Student: The target is a CarD-like/TRCF RNAP-interacting domain-containing protein from Bacillota, possibly just one domain of it.

Target sequence: MNKPSKSKEEKKDAPQFPTYKGKPLVRCGDVIYYGSMRDKYVIKLEIKSKKRVLDMDVADKVTIQLMYTDPDIRSRKQIVKSSIKDGLYLAMDIADAWLERALAE

Starting nanobody: QVQLAESGGGLVQAGGSLRLSCAASGRLDGYSDLGWFRQAPGKERDFVAGIGVGDGRTYYADSVKGRFTITRDNYKNTLYLQMDSLKPEDTAVYYCKGRKFDLVTVEWVNVWGQGTLVTVSS

Co-folded model of the target and the binder:
Amino acid sequence: MNKPSKSKEEKKDAPQFPTYKGKPLVRCGDVIYYGSMRDKYVIKLEIKSKKRVLDMDVADKVTIQLMYTDPDIRSRKQIVKSSIKDGLYLAMDIADAWLERALAE
Amino acid sequence: QVQLAESGGGLVQAGGSLRLSCAASGRLDGYSDLGWFRQAPGKERDFVAGIGVGDGRTYYADSVKGRFTITRDNYKNTLYLQMDSLKPEDTAVYYCKGRKFDLVTVEWVNVWGQGTLVTVSS
Repeated sequence: MNKPSKSKEEKKDAPQFPTYKGKPLVRCGDVIYYGSMRDKYVIKLEIKSKKRVLDMDVADKVTIQLMYTDPDIRSRKQIVKSSIKDGLYLAMDIADAWLERALAE
Repeated sequence: QVQLAESGGGLVQAGGSLRLSCAASGRLDGYSDLGWFRQAPGKERDFVAGIGVGDGRTYYADSVKGRFTITRDNYKNTLYLQMDSLKPEDTAVYYCKGRKFDLVTVEWVNVWGQGTLVTVSS
């Protein structure tokens, strides 16, 4: 029963998070976390609605939150800035720009 | 529709060299990792070489270590495989492969090229 994942399980190596533009990106349902929790900031995107385009459901309204990663910061103060954008392409471009700027500060 | 396109395959004598190219229609930094695979006649598709885009680390199958070199050029959006000291056993169709986050489907997907044939004669 254990053979389906043998190519990855034969090693002691932990899987690394795959990257988008050089930074970790993890999807959990309609939520995407972009950036490393080891850094001071991370991006949380959430797909709030979808629309039908050519027989596919694609992201429509997407919220972007730039957040502190420090667990000791109170939850309502962890959001540094927030926006809603149309479509995931624009949302990801803005998210990357926010994260790059925040990490360079 | 074609996201990765290989070129540079051909016929070469044993001991010779070839450089394969894989042109991406999008930016290479949009991939998490990139690599080369090969399929010899009657065999399964095997890993040859890979590179992590974020950390730049390279990985090689034991059968090609010291002979093959994977590189990338983000300016040209091209992945390369330099193949030196070629052996008849290297004869195969070589495929470029990438893992990327698809913003339409919101999924991690594997992208494969169409393949380029390398024939190494004795």

Where is the site?

Tutor: It spans a target loop around Pro18 to Gly22, strand residues including Leu25, Arg27, Ile32, Ile47 and Met56, and helical Leu88, Tyr89 and Met92. The nanobody's CDR1 meets the loop, while CDR3 reaches all three regions. Numbering is sequential along each chain, including the nanobody. All structures here are computed, and predicted interface scores, not affinity measurements, decide each outcome.

Student: With the starting nanobody as the working design, what do D29S, F101Y and L103A do?

Tutor: They are expected to reduce affinity sharply, and no reliable pose emerges. Originally, binder Asp29 makes a backbone hydrogen bond with target Lys21, Phe101 rests against target Leu25, Arg27 and Ile32, and Leu103 covers the target helix. Alanine may leave a gap there, but the three effects cannot be separated.

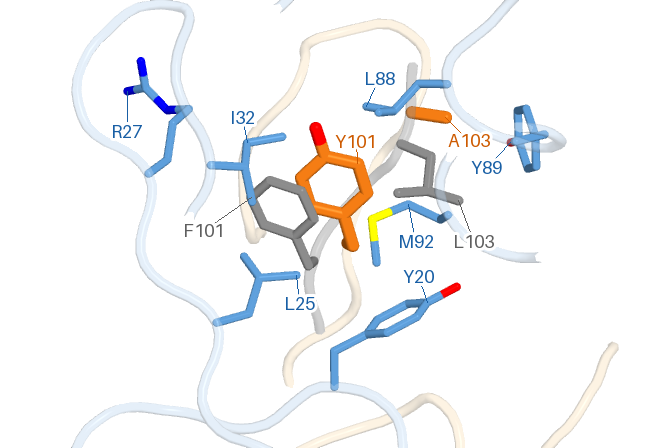
F101Y and L103A overlaid on the earlier pose near target Leu25, Arg27 and Tyr89, with old side chains gray, new ones orange and target residues blue. Throughout, dashed lines are the polar contacts of just the one model drawn; a bond that most other predictions lack is treated as absent in the text.

Student: What about S32I, L103I and V104L?

Tutor: This is a far poorer predicted binder, with uncertain placement. Binder Ser32 normally touches target Pro18 and Thr19 and hydrogen-bonds to the Thr19 backbone, which an isoleucine side chain cannot do. Reshaping Leu103 and Val104, both against target Tyr89, may also matter.

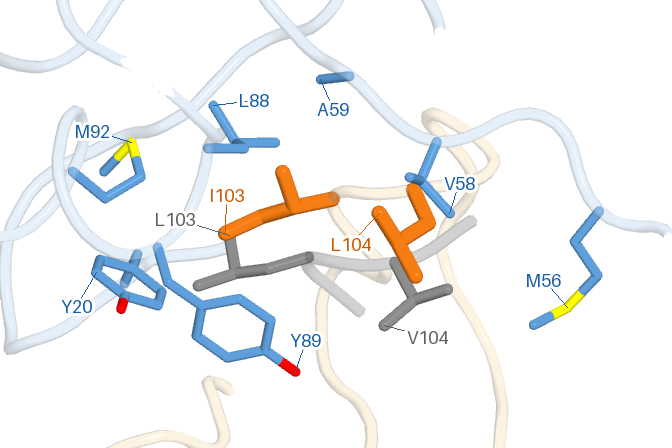
L103I and V104L overlaid on the earlier pose near target Met56, Leu88, Tyr89 and Met92.

Student: And G30D, S32T and L103M?

Tutor: The variant is far inferior by the score and has no dependable pose. Binder Gly30 only grazes target Tyr20, so the altered contacts at 32 and 103 are the more obvious suspects.

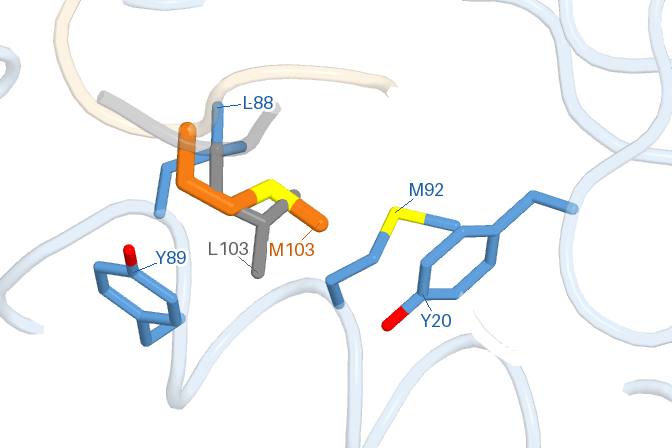
L103M beside target Tyr20, Leu88, Tyr89 and Met92.

Student: What does S32T do alone?

Tutor: It is predicted to impair binding severely, leaving the docking uncertain. Threonine keeps a hydroxyl, so perhaps its extra methyl crowds target Pro18 and Thr19. This mutation could account for the previous result by itself.

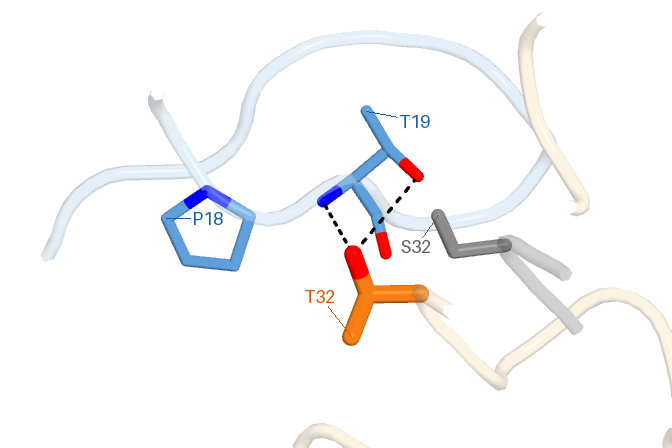
S32T beside target Pro18 and Thr19.

Student: How does S32R compare?

Tutor: It too is a much poorer predicted binder, without a credible pose. Arginine can donate hydrogen bonds, but is probably too long for serine's close approach to the target backbone.

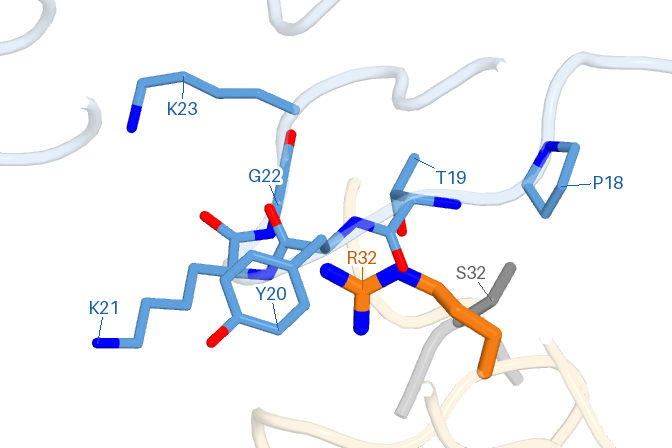
S32R overlaid on the earlier pose along the target loop from Pro18 to Lys23.

Student: What about S32A with G54N?

Tutor: The pair is expected to reduce affinity greatly, and the model cannot place the nanobody reliably. Alanine removes the hydroxyl at 32, while asparagine adds bulk where CDR2 skims target Thr19 and Gly22.

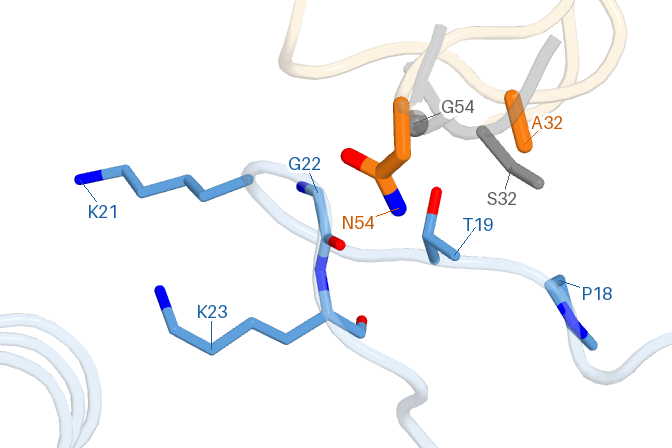
S32A and G54N overlaid on the earlier pose near target Pro18, Thr19 and Gly22.

Student: And D29Q, S32Y and D55Y?

Tutor: These are far inferior by the score, again with no trustworthy pose. Binder Asp55 has no steady contact to lose, and Asp29 bonds through its backbone, so a large ring replacing Ser32 seems the likeliest cause.

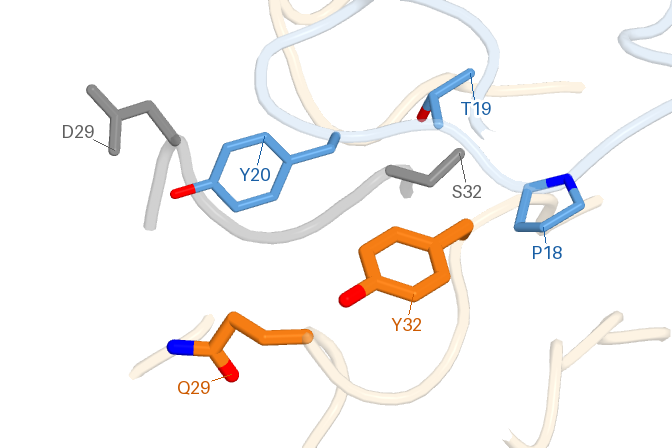
S32Y and D29Q near target Pro18, Thr19 and Tyr20.

Student: What happens with just S32A?

Tutor: It is predicted to impair binding heavily, and the pose is unresolved. Alanine should fit wherever serine does, which suggests that the hydrogen bond to target Thr19 matters as well as size.

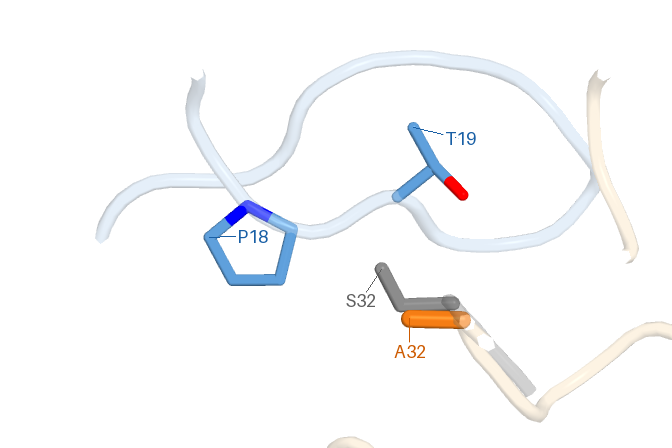
S32A beside target Pro18 and Thr19.

Student: What does R99Y do?

Tutor: It is expected to enhance affinity. In CDR3, Arg99 hardly reaches target Pro18, whereas tyrosine packs against it, and the pose shifts. Aromatic faces pair well with proline rings, which may explain the gain. This becomes the working design.

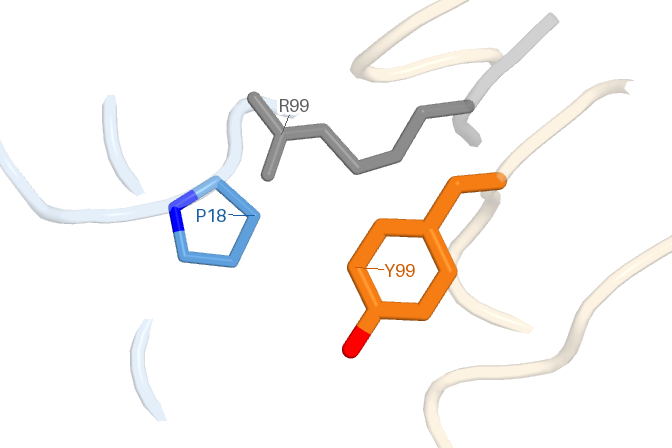
R99Y beside target Pro18.

Student: How about Y31F and V106F?

Tutor: That is a poorer predicted binder. Binder residue 31 brushes target Thr19 either way. Phe106 keeps valine's backbone hydrogen bond to target Arg27 and its packing on Arg27 and Ile47, but loses Leu88. The ring may fit this spot less well.

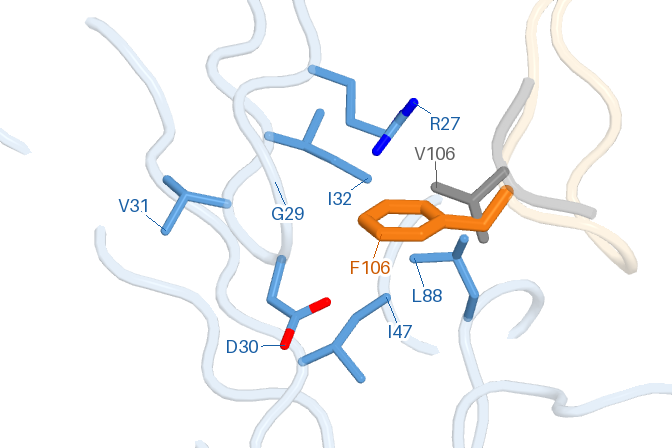
V106F among target Arg27, Ile32, Ile47 and Leu88.

Student: And D29V with G30R?

Tutor: They are expected to reduce affinity sharply, with no convincing pose. Binder Asp29 lies against target Lys21, so removing its negative charge and adding a positive one next door might be unfavorable.

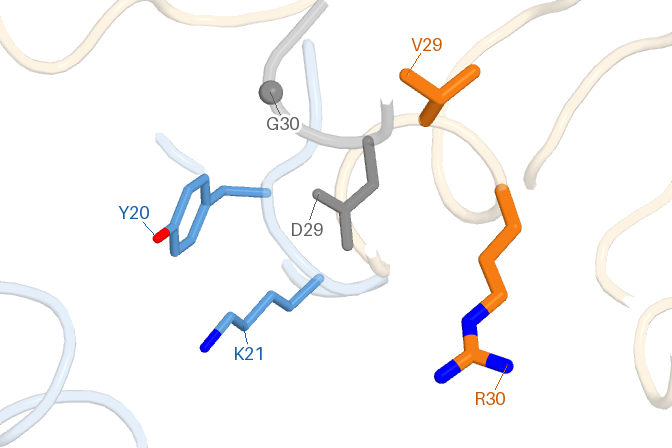
D29V and G30R near target Tyr20 and Lys21.

Student: What about G30H and K100Y?

Tutor: Together they are predicted to improve binding, giving a new working design. Where glycine offered little, binder His30 hydrogen-bonds to target Tyr20 and packs against Tyr20 and Lys21. Binder Phe101 and Trp108 also reach Tyr20, and Val106 gains target Ile32, though Phe101 loses target Arg27 and Ile32, and Leu103 loses Met92. Position 100 makes no steady contact before or after, so histidine is the plausible contributor, but it is not isolated.

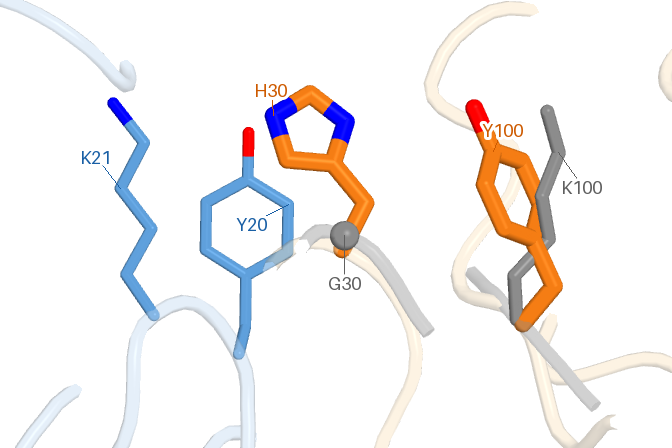
The G30H and K100Y variant near target Tyr20 and Lys21.

Student: What of G52L, Y99F and V104E?

Tutor: This variant is inferior by the score. Binder Leu52 gains target Pro15 and Phe99 retains Pro18, but Glu104 keeps only Tyr89, losing valine's contact with target Met56. A charge probably suits that hydrophobic patch poorly.

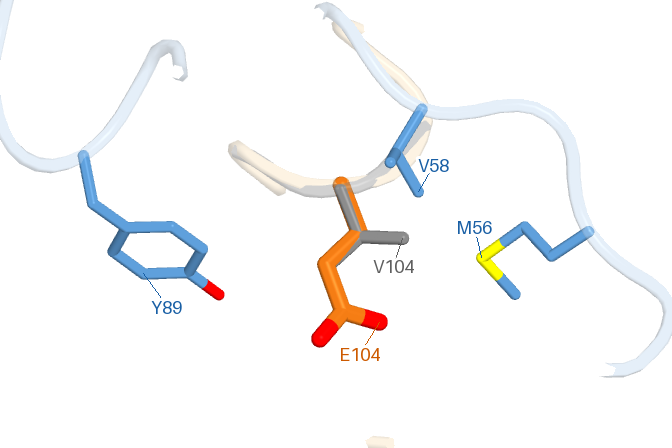
V104E near target Met56, Val58 and Tyr89.

Student: And S32G with G54D?

Tutor: They make a far poorer predicted binder whose position is unclear. Glycine lacks the hydroxyl for target Thr19, echoing alanine, while Asp54 brings charge close to the same loop.

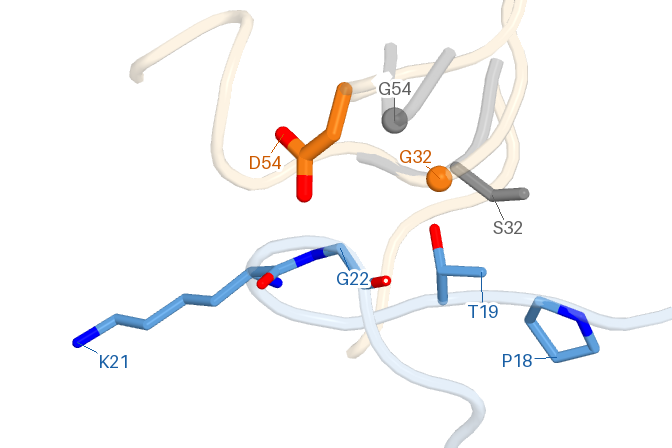
S32G and G54D near target Pro18, Thr19, Lys21 and Gly22.

Student: What do G56D and Y99L do?

Tutor: Predicted binding is about unchanged, so the working design stays. Binder residue 56 has no steady contact in either form, and Leu99 only grazes target Pro18. That tempers the aromatic explanation: removing arginine may have been part of the earlier gain.

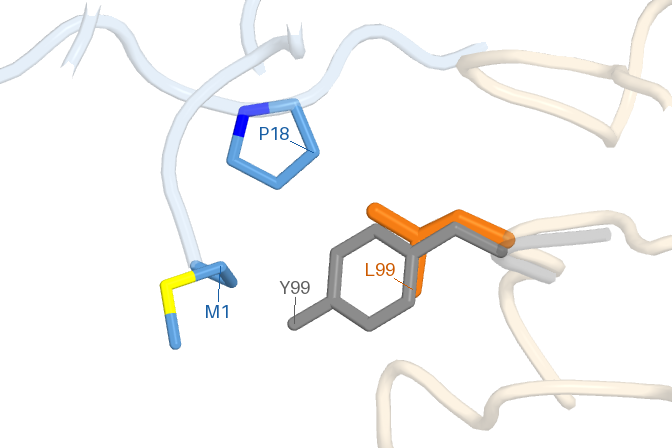
Y99L near target Met1 and Pro18.

Student: How about H30L, F101L and V106W?

Tutor: They are predicted to impair binding greatly. Binder Leu30 loses the hydrogen bond to target Tyr20 and the Lys21 contact, and Leu101 loses target Leu25. Trp106 reaches target Tyr20, Leu25 and Met92 but leaves Arg27, Ile32 and Ile47. The pose shifts, with binder Thr105 taking over the backbone bond to target Arg27 and binder Asp29 leaving Lys21. The new contacts apparently fail to compensate.

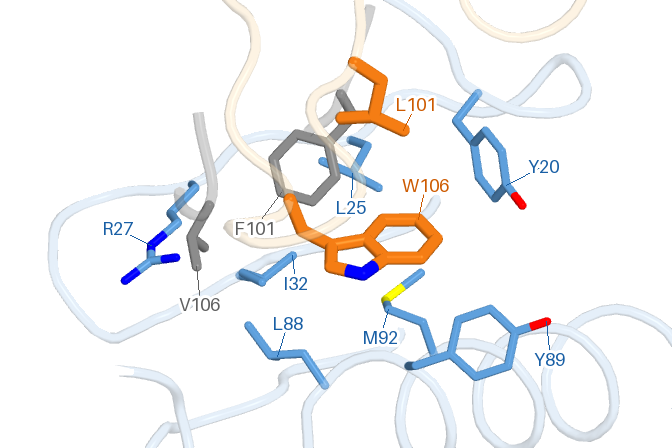
V106W and F101L among target Tyr20, Leu25, Arg27 and Leu88.

Student: And D29V, L34M and G52R?

Tutor: This variant is superior by the score and becomes the working design. The mutated residues do not explain why: binder Val29 gives up target Lys21, Met34 has no steady contact, and Arg52 approaches the like-charged target Lys3. The shifted pose may be responsible. Binder Arg27 leaves its own like-charge encounter with Lys21 and hydrogen-bonds to target Tyr89. Phe101 trades target Tyr20 for Ile32 and Leu103 regains Met92, although His30 loses its hydrogen bond.

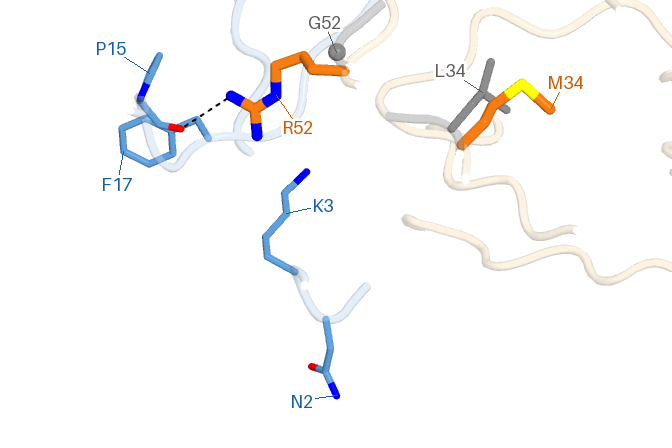
G52R and L34M near target Lys3, Pro15 and Phe17.

Student: What about S32Q and Y59Q?

Tutor: Affinity is expected to fall steeply, and no pose is well supported. Binder Tyr59 has no steady contact, which points toward position 32. Glutamine is polar but probably too long to bond to target Thr19 as serine does.

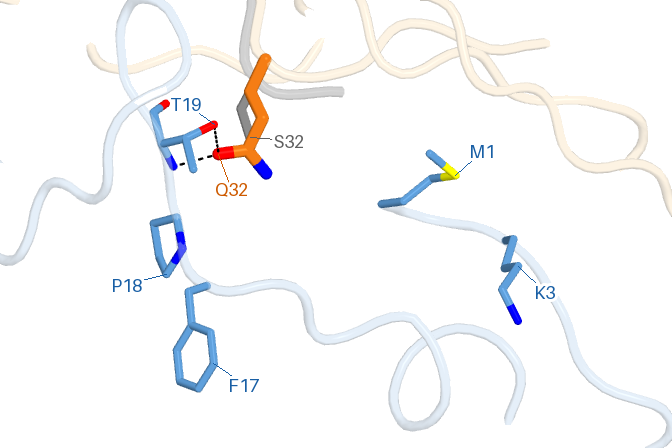
S32Q near target Phe17, Pro18 and Thr19.

Student: And H30L alone?

Tutor: It is a much poorer predicted binder. Leucine still packs on target Tyr20 and Lys21, but the pose moves and binder Arg27 loses its hydrogen bond to target Tyr89. Histidine's flat, polar ring may help hold CDR1 in position.

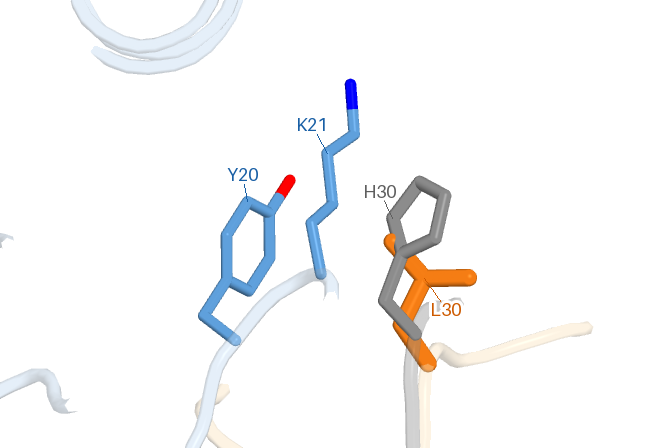
H30L beside target Tyr20 and Lys21.

Student: Which design is best overall?

Tutor: The one carrying D29V, G30H, L34M, G52R, R99Y and K100Y. It is a far better predicted binder than the start, with a confidently modelled interface.

Final sequence: QVQLAESGGGLVQAGGSLRLSCAASGRLVHYSDMGWFRQAPGKERDFVAGIRVGDGRTYYADSVKGRFTITRDNYKNTLYLQMDSLKPEDTAVYYCKGYYFDLVTVEWVNVWGQGTLVTVSS

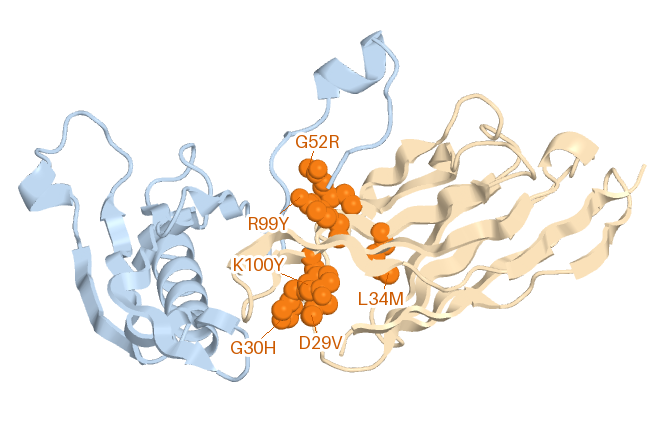
The final complex, with the target pale blue, the binder pale orange and side chains that differ from the start as orange spheres.

Student: So what does this target want?

Tutor: Along the target loop, the predictions favor serine at binder position 32, small and able to bond to the Thr19 backbone. They favor histidine at 30 against Tyr20 and Lys21, and an uncharged residue such as tyrosine at 99 beside Pro18.

Hydrophobic CDR3 residues carry much of the remaining modelled interface. Phe101 covers target Leu25, Arg27 and Ile32, Leu103 the helix, Val104 target Met56 and Tyr89, and Trp108 target Pro18, Thr19 and Leu25. Compact Val106 adds packing and a backbone bond to target Arg27. Binder Arg27 bonds to target Tyr89, and binder Asp33 forms a salt bridge with target Lys3.

The predictions argue most clearly against replacing Ser32 or putting leucine at 30. More tentatively, since these mutations come only in combinations, they disfavor a negative charge at 104 and large aromatic rings at 106.